Client: A tyrosine on one helix of the target meets all three loops of my nanobody. The target is an archaeal RelE/StbE replicon stabilization toxin.

Target sequence: MTFKVLLDEEAYKNLKKLDHSVNLYIRSWLRKNLEGCEDPRIHGKELKGQYAGIWRYRVGDYRVCAQIRESESVILVVAIRHRSKAYGK

Starting nanobody: QVQLQESGGGLVQPGGSLRLSCAASGFDFEAFGMSWVRQAPGEGREWVSTIYAILDTTYYADSVKGRFTIARDNVKNTLYLLMDSLKSDDTAVYYCARQSWGSIRFAYWGQGTQVTVSS

Modelled complex:
């Protein structure tokens, strides 16, 4: 059972606004670490409190936040933010 | 309004090749995963291939792997299916389909283009 990475509309907009080199770096990281993986939790940390169920991944100076949807084998990226603006540093 | 228009189908001999195109409009083309799905006479729809948004990773049904190639051109907003080594079993109407936001489910379908592989 392997996972597929999808972005929601907000995350897509976050990614498109980033500088080109940062955009490529984040895409490369997602491709290497999450796309086709068997266990997406290895690379990240689950947030607490009001954000419980959201997983955060550290990608350079950025944070990628995602929902893990087991039944669909999908990692849904819901935000990509600079570490100074991200949920639960 | 989302529009998907397939073209490039036709009659071809076994072992032949075709390139299907799907012209897309009415949405941010690169934001969504796109697929080819086919329907043979008297059969249900069969998934053929998907290219996912953003990462451009590609997946193929076992029945077409090694013979078909999915590709997209984000400048021309066009999805392609390059079909090589065609067999009679590939005879079908081929549809292009677009995924929904944040889902592997298909929200929009084209009208289809007929591919017939016959000697």
């Amino acid at each position: 059972m392997t996972f597929k990475v999808l972005l929601d509309e907000e995350a897509y907009k976050n990614l498109k606004k980033l500088d080109h080199s940062v955009n490529l770096y984040i895409r490369s990281w997602l491709r290497k670490n999450l796309e086709g993986c068997e266990d997406p939790r290895i690379h990240g940390k689950e947030l607490k409190g009001q954000y419980a169920g959201i997983w955060r991944y550290r990608v350079g100076d950025y944070r990628v936040c995602a929902q893990i949807r087991e039944s669909e084998s999908v990692i849904l990226v819901v935000a990509i933010r600079h570490r100074s603006k991200a949920y639960g540093k | 309004q989302v529009q998907l228009q397939e073209s490039g189908g036709g009659l071809v001999q076994p072992g032949g090749s075709l390139r299907l195109s799907c012209a897309a409009s009415g949405f941010d083309f690169e934001a969504f995963g796109m697929s080819w799905v086919r329907q043979a006479p008297g059969e249900g729809r069969e998934w053929v291939s998907t290219i996912y948004a953003i990462l451009d990773t590609t997946y193929y049904a076992d029945s077409v792997k090694g013979r078909f190639t999915i590709a997209r051109d984000n400048v021309k907003n066009t999805l392609y299916l390059l079909m090589d080594s065609l067999k009679s079993d590939d005879t079908a109407v081929y549809y292009c389909a677009r995924q929904s936001w944040g889902s592997i489910r298909f929200a929009y379908w084209g009208q289809g283009t007929q591919v017939t592989v016959s000697s």

Consultant: That is target Y12, numbering each chain sequentially rather than by an antibody scheme. The site also takes in neighbouring strands and another helix. However plausible they seem, the structures and binding effects here are predictions, not measurements.

Client: What does I104P do? In the nanobody's CDR3, I104 only grazes target L6, E72 and V74.

Consultant: Predicted binding is about unchanged, so the starting design remains the current lead. Proline still brushes L6 and V74, suggesting that isoleucine contributes little.

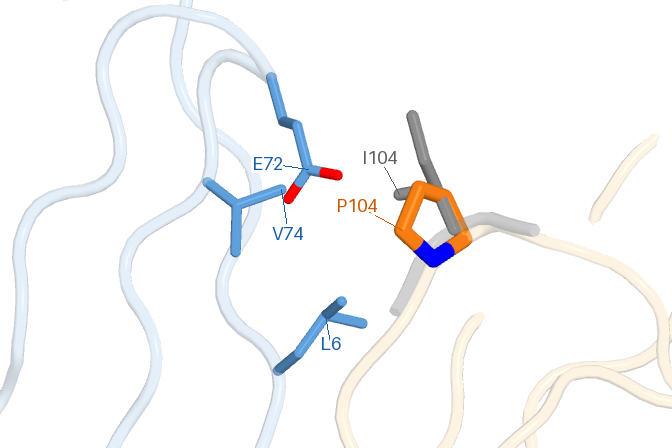
I104P near target L6, E72 and V74, with the old side chain gray, the new one orange and target residues blue. In every panel, a dashed line is a polar contact in that particular model; only those that persist from model to model count as bonds in the text.

Client: And D28Q with L55I? D28 in CDR1 hydrogen-bonds to target Y12. L55 in CDR2 rests against target V5, R27, L30 and E35, its backbone bonding to R31.

Consultant: This variant is expected to be a weaker binder, and has no reliable pose. Isoleucine's earlier branching may fit poorly, but either substitution could be responsible.

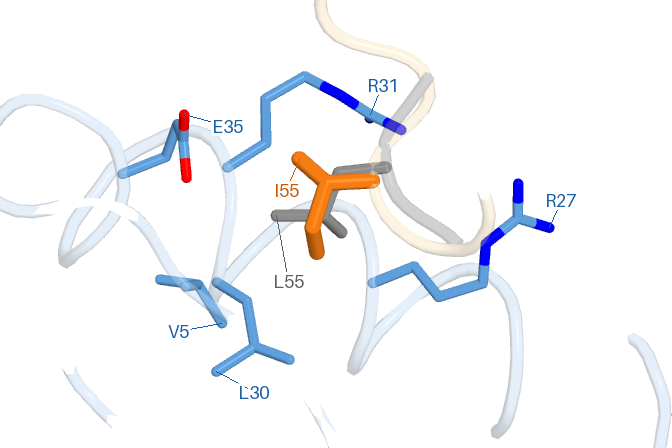
L55I among target V5, R27, L30, R31 and E35.

Client: What about S103F, at a CDR3 serine that just reaches target L6?

Consultant: It is expected to hurt. The nanobody's placement becomes uncertain, and serine's faint contact does not explain why.

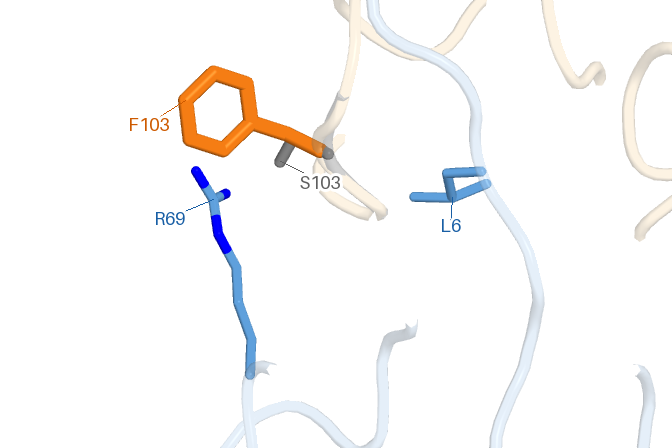
S103F beside target L6 and R69.

Client: Suppose D28W comes with Y59N? D28 bonds to target Y12, while Y59 in CDR2 lies against target K4 and hydrogen-bonds to E35.

Consultant: Expect a weaker binder, without a dependable pose. Tryptophan cannot accept a hydrogen bond as aspartate does, and asparagine may be too short to replace tyrosine; their effects cannot be separated.

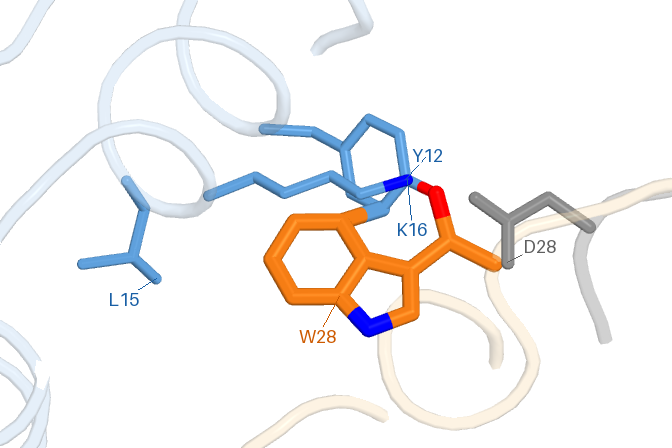
D28W beside target Y12, L15 and K16.

Client: T57 in CDR2 touches and hydrogen-bonds to target E35. How does T57R fare?

Consultant: Arginine is expected to hurt, and no clear pose emerges. Although its charge complements E35, it may be too long to replace threonine's close hydroxyl contact.

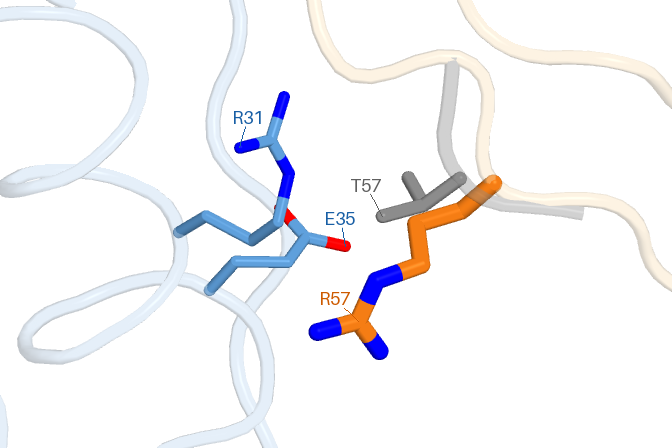
T57R with target R31 and E35.

Client: What of E30M plus L55E? E30 in CDR1 hydrogen-bonds to target Y12 and forms a salt bridge with K16; L55 covers the target patch around V5 and L30.

Consultant: The pair is expected to weaken binding. Its contacts are uncertain, but losing a salt bridge and placing a charge against nonpolar residues could both cost something.

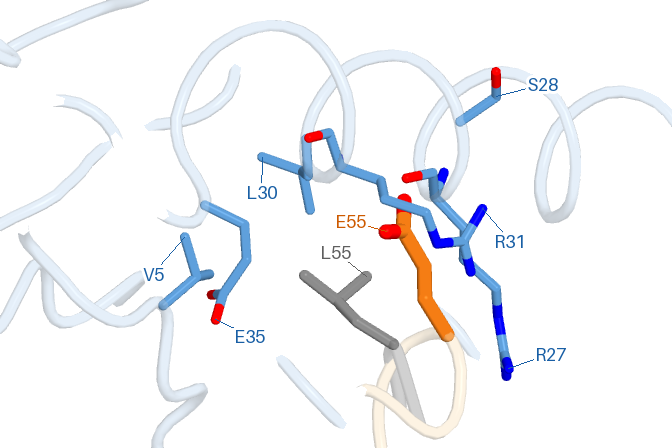
L55E, overlaid on the current lead's pose, near target V5, R27, L30 and E35.

Client: How about S103R and R105S in CDR3? S103 skims target L6, and R105 has no lasting target contact.

Consultant: Little difference is expected, and the current lead stays. R103 gains a salt bridge with target E72 but sits near positive R69, while binder I54 loses its backbone bond to target R27. Gains and losses may cancel.

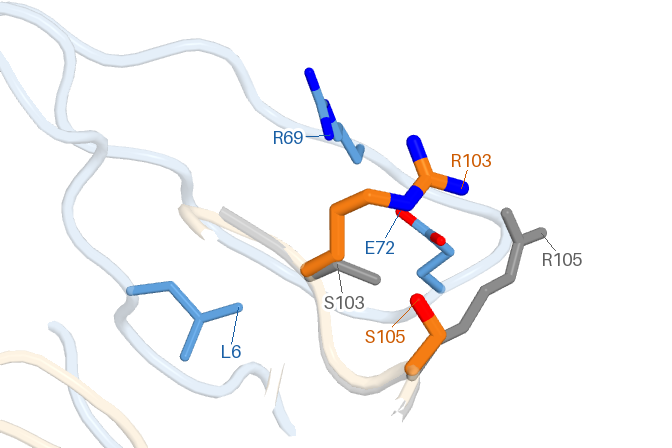
S103R and R105S with target L6, R69 and E72.

Client: What if T57, the partner of target E35, takes the substitution T57E?

Consultant: That is expected to give a weaker binder, with no settled placement. Glutamate may repel E35, but since both charges hurt, threonine's small size and hydroxyl probably matter.

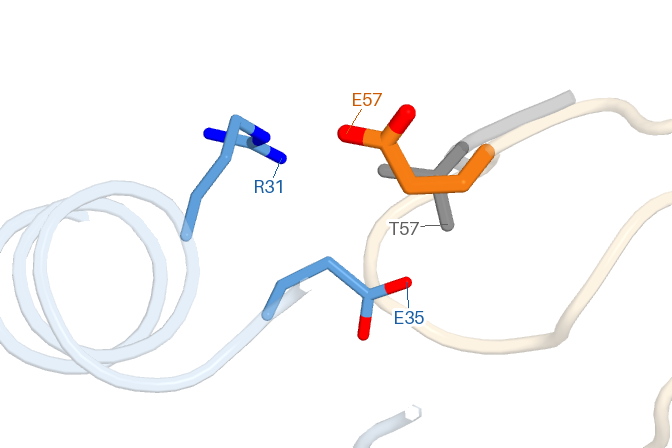
T57E with target R31 and E35.

Client: G102 in CDR3 hydrogen-bonds through its backbone to target R69. What does G102I do?

Consultant: It is expected to hurt. No trustworthy pose results; perhaps the loop needs glycine's flexibility, or lacks room for a side chain.

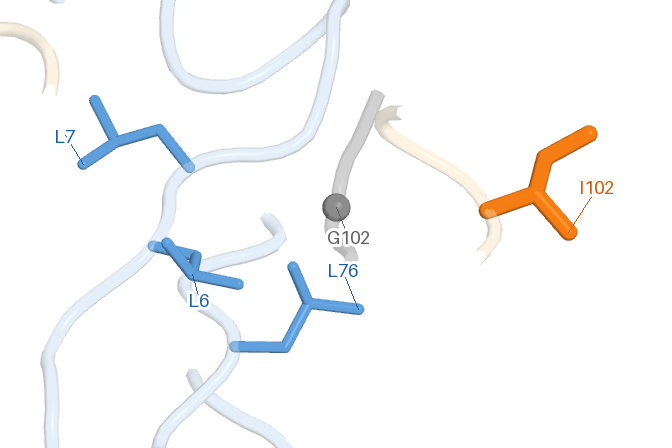
G102I, overlaid on the current lead's pose, near target L6, L7 and L76.

Client: And A31K with I104Y? A31 in CDR1 sits against target Y12, while I104 grazes target L6, E72 and V74.

Consultant: A weaker binder is expected, its orientation unresolved. Lysine might crowd Y12, though the new tyrosine could also be at fault.

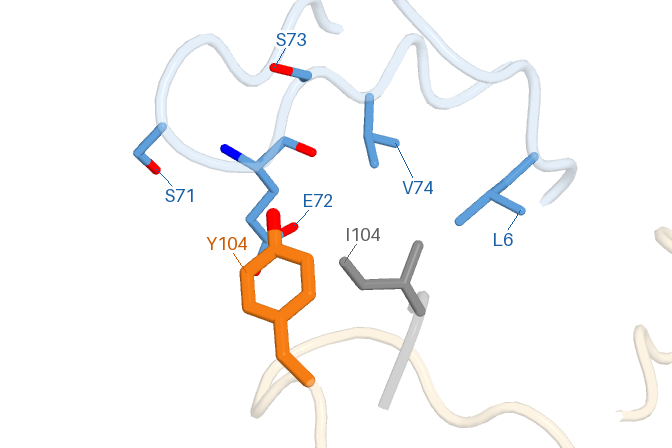
I104Y, overlaid on the current lead's pose, near target L6, E72 and V74.

Client: What about A31H alone, at that same contact with target Y12?

Consultant: This is expected to hurt badly, and the nanobody cannot be placed with confidence. Alanine's methyl group probably allows a close approach to the ring that larger residues block.

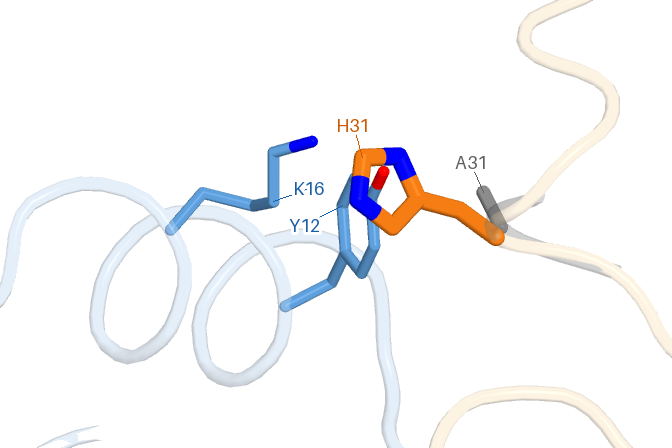
A31H, overlaid on the current lead's pose, near target Y12 and K16.

Client: Consider I54V with S103F. I54 in CDR2 nestles against target L7, Y12 and R27, with a backbone bond to R27; S103 brushes target L6.

Consultant: Together they are expected to hurt, leaving the pose in doubt. S103F does that alone, so this says little about valine.

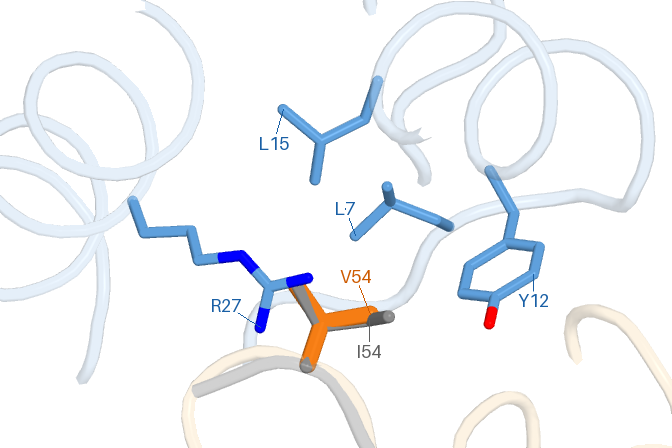
I54V among target L7, Y12, L15 and R27.

Client: How does E30H fare, given the glutamate's bonds to target Y12 and K16?

Consultant: The variant is expected to bind more weakly. Its contacts are unclear, but a mostly neutral histidine would probably forfeit the salt bridge, as methionine would.

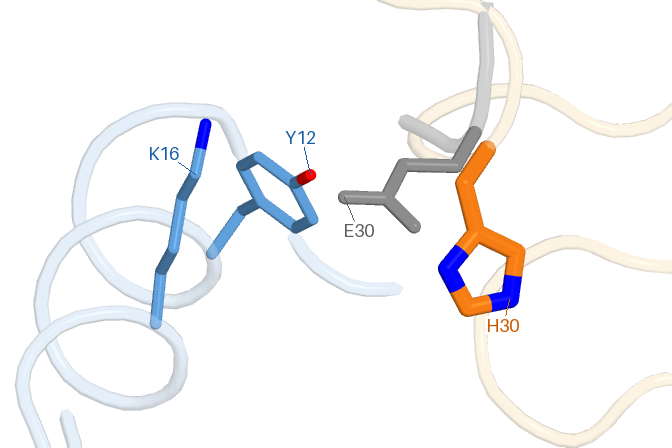
E30H beside target Y12 and K16.

Client: What about Q99F with G102F in CDR3? Q99 lightly touches target L6, and the G102 backbone bonds to target R69.

Consultant: These substitutions are expected to hurt, with no convincing pose. Losing glycine is a plausible cause, given G102I, but neither phenylalanine is isolated.

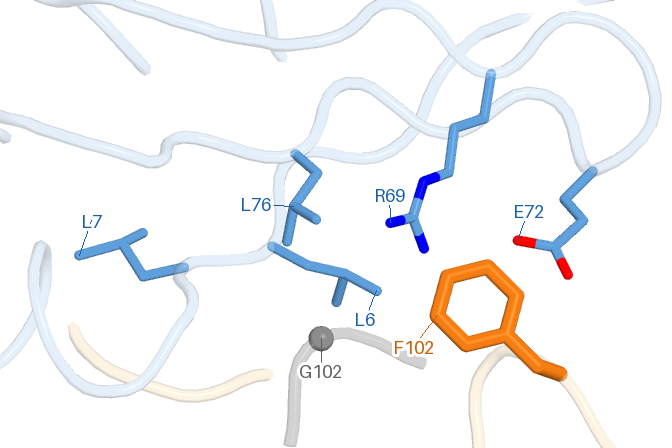
G102F, overlaid on the current lead's pose, near target L6, L7 and R69.

Client: D28 both leans on and hydrogen-bonds to target Y12. What happens with D28L?

Consultant: Leucine is expected to make a weaker binder. Its placement is unreliable, but it cannot supply that side-chain hydrogen bond, which may explain the loss.

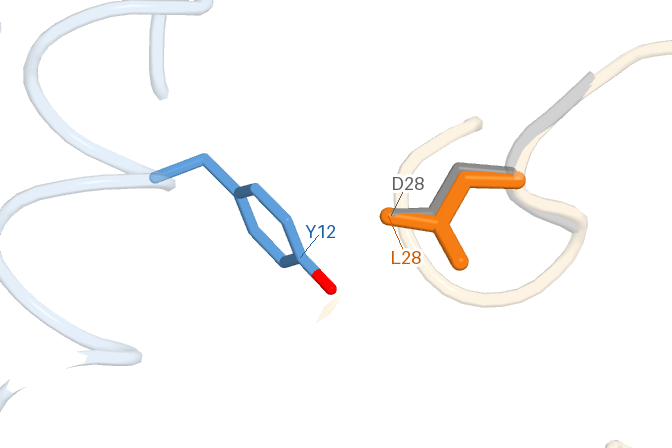
D28L beside target Y12.

Client: And L55D, where leucine lies against target V5, R27, L30 and E35?

Consultant: Expect it to hurt. No firm pose appears; a short, charged side chain probably covers V5 and L30 poorly and may repel E35.

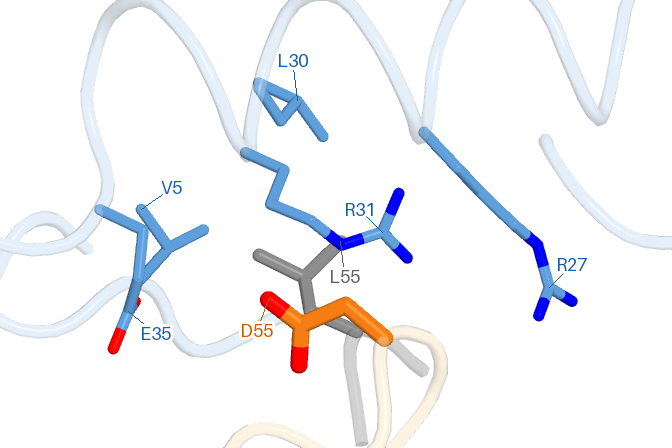
L55D, overlaid on the current lead's pose, near target V5, R27, L30 and E35.

Client: What about I54V with I104T? I54 contacts target L7, Y12 and R27; I104 skims target L6, E72 and V74.

Consultant: This variant is expected to be a much stronger binder, and becomes the current lead. V54 keeps the same packing and the backbone bond to R27, while T104 brushes L6 and V74. Smaller side chains may settle more comfortably, but such similar contacts do not explain the gain, and neither substitution earns the credit alone.

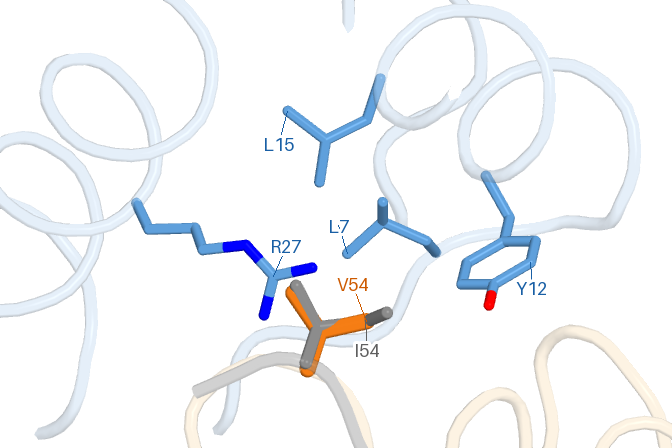
I54V with target L7, Y12, L15 and R27.

Client: Keeping both, what does Q99L do at that light touch on target L6?

Consultant: It is expected to help, and joins the current lead. L99 makes no persistent target contact, so any benefit may be indirect, perhaps through the shape of CDR3.

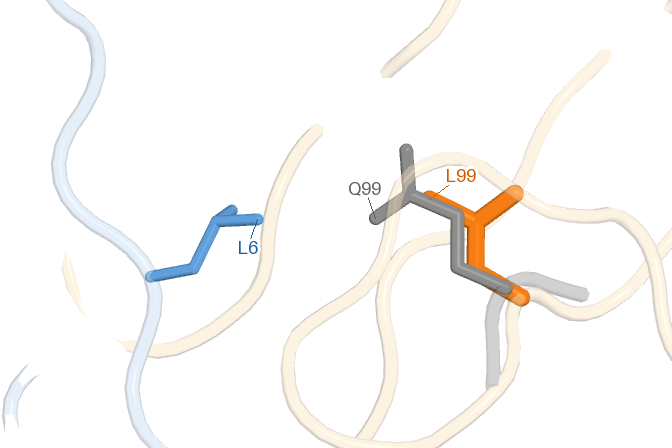
Q99L with target L6.

Client: Which design is best overall?

Consultant: The one carrying I54V, Q99L and I104T. It is expected to be a far stronger binder than the start, with moderate confidence in its modelled interface.

Final nanobody: QVQLQESGGGLVQPGGSLRLSCAASGFDFEAFGMSWVRQAPGEGREWVSTIYAVLDTTYYADSVKGRFTIARDNVKNTLYLLMDSLKSDDTAVYYCARLSWGSTRFAYWGQGTQVTVSS

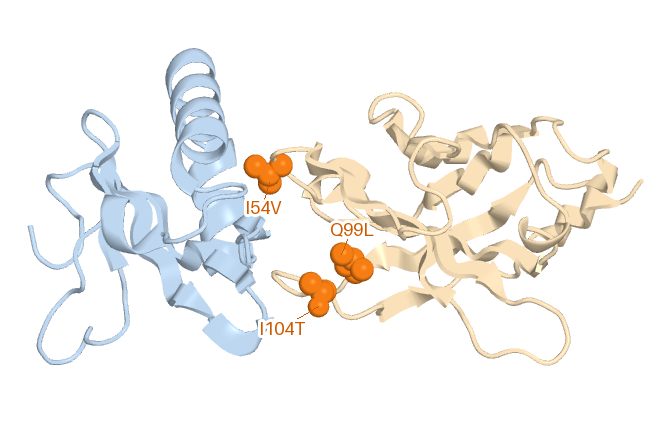
The final complex, with the target pale blue, the binder pale orange and side chains that differ from the start as orange spheres.

Client: So what does this target want from a binder?

Consultant: The predictions favor surrounding target Y12 with a hydrogen-bond acceptor at binder D28, a tiny side chain at A31 and a compact hydrophobic one at V54. Binder W101, never varied, also lies against target D8, E9 and Y12, while acidic E30 pairs with target K16.

In CDR2 they favor leucine at 55 against target V5, R27 and L30, and a small hydroxyl at 57 for target E35. Binder Y59 also bonds to E35 and joins Y52 against target K4. In CDR3 they favor glycine at 102, whose backbone now bonds to that of target L7.

They disfavor bulk at binder positions 31 and 102, charge at 55 or 57, phenylalanine at 103, and losing the acids at 28 and 30. The room for predicted improvement lies in conservative trimming at 54 and changes at the lightly engaged positions 99 and 104.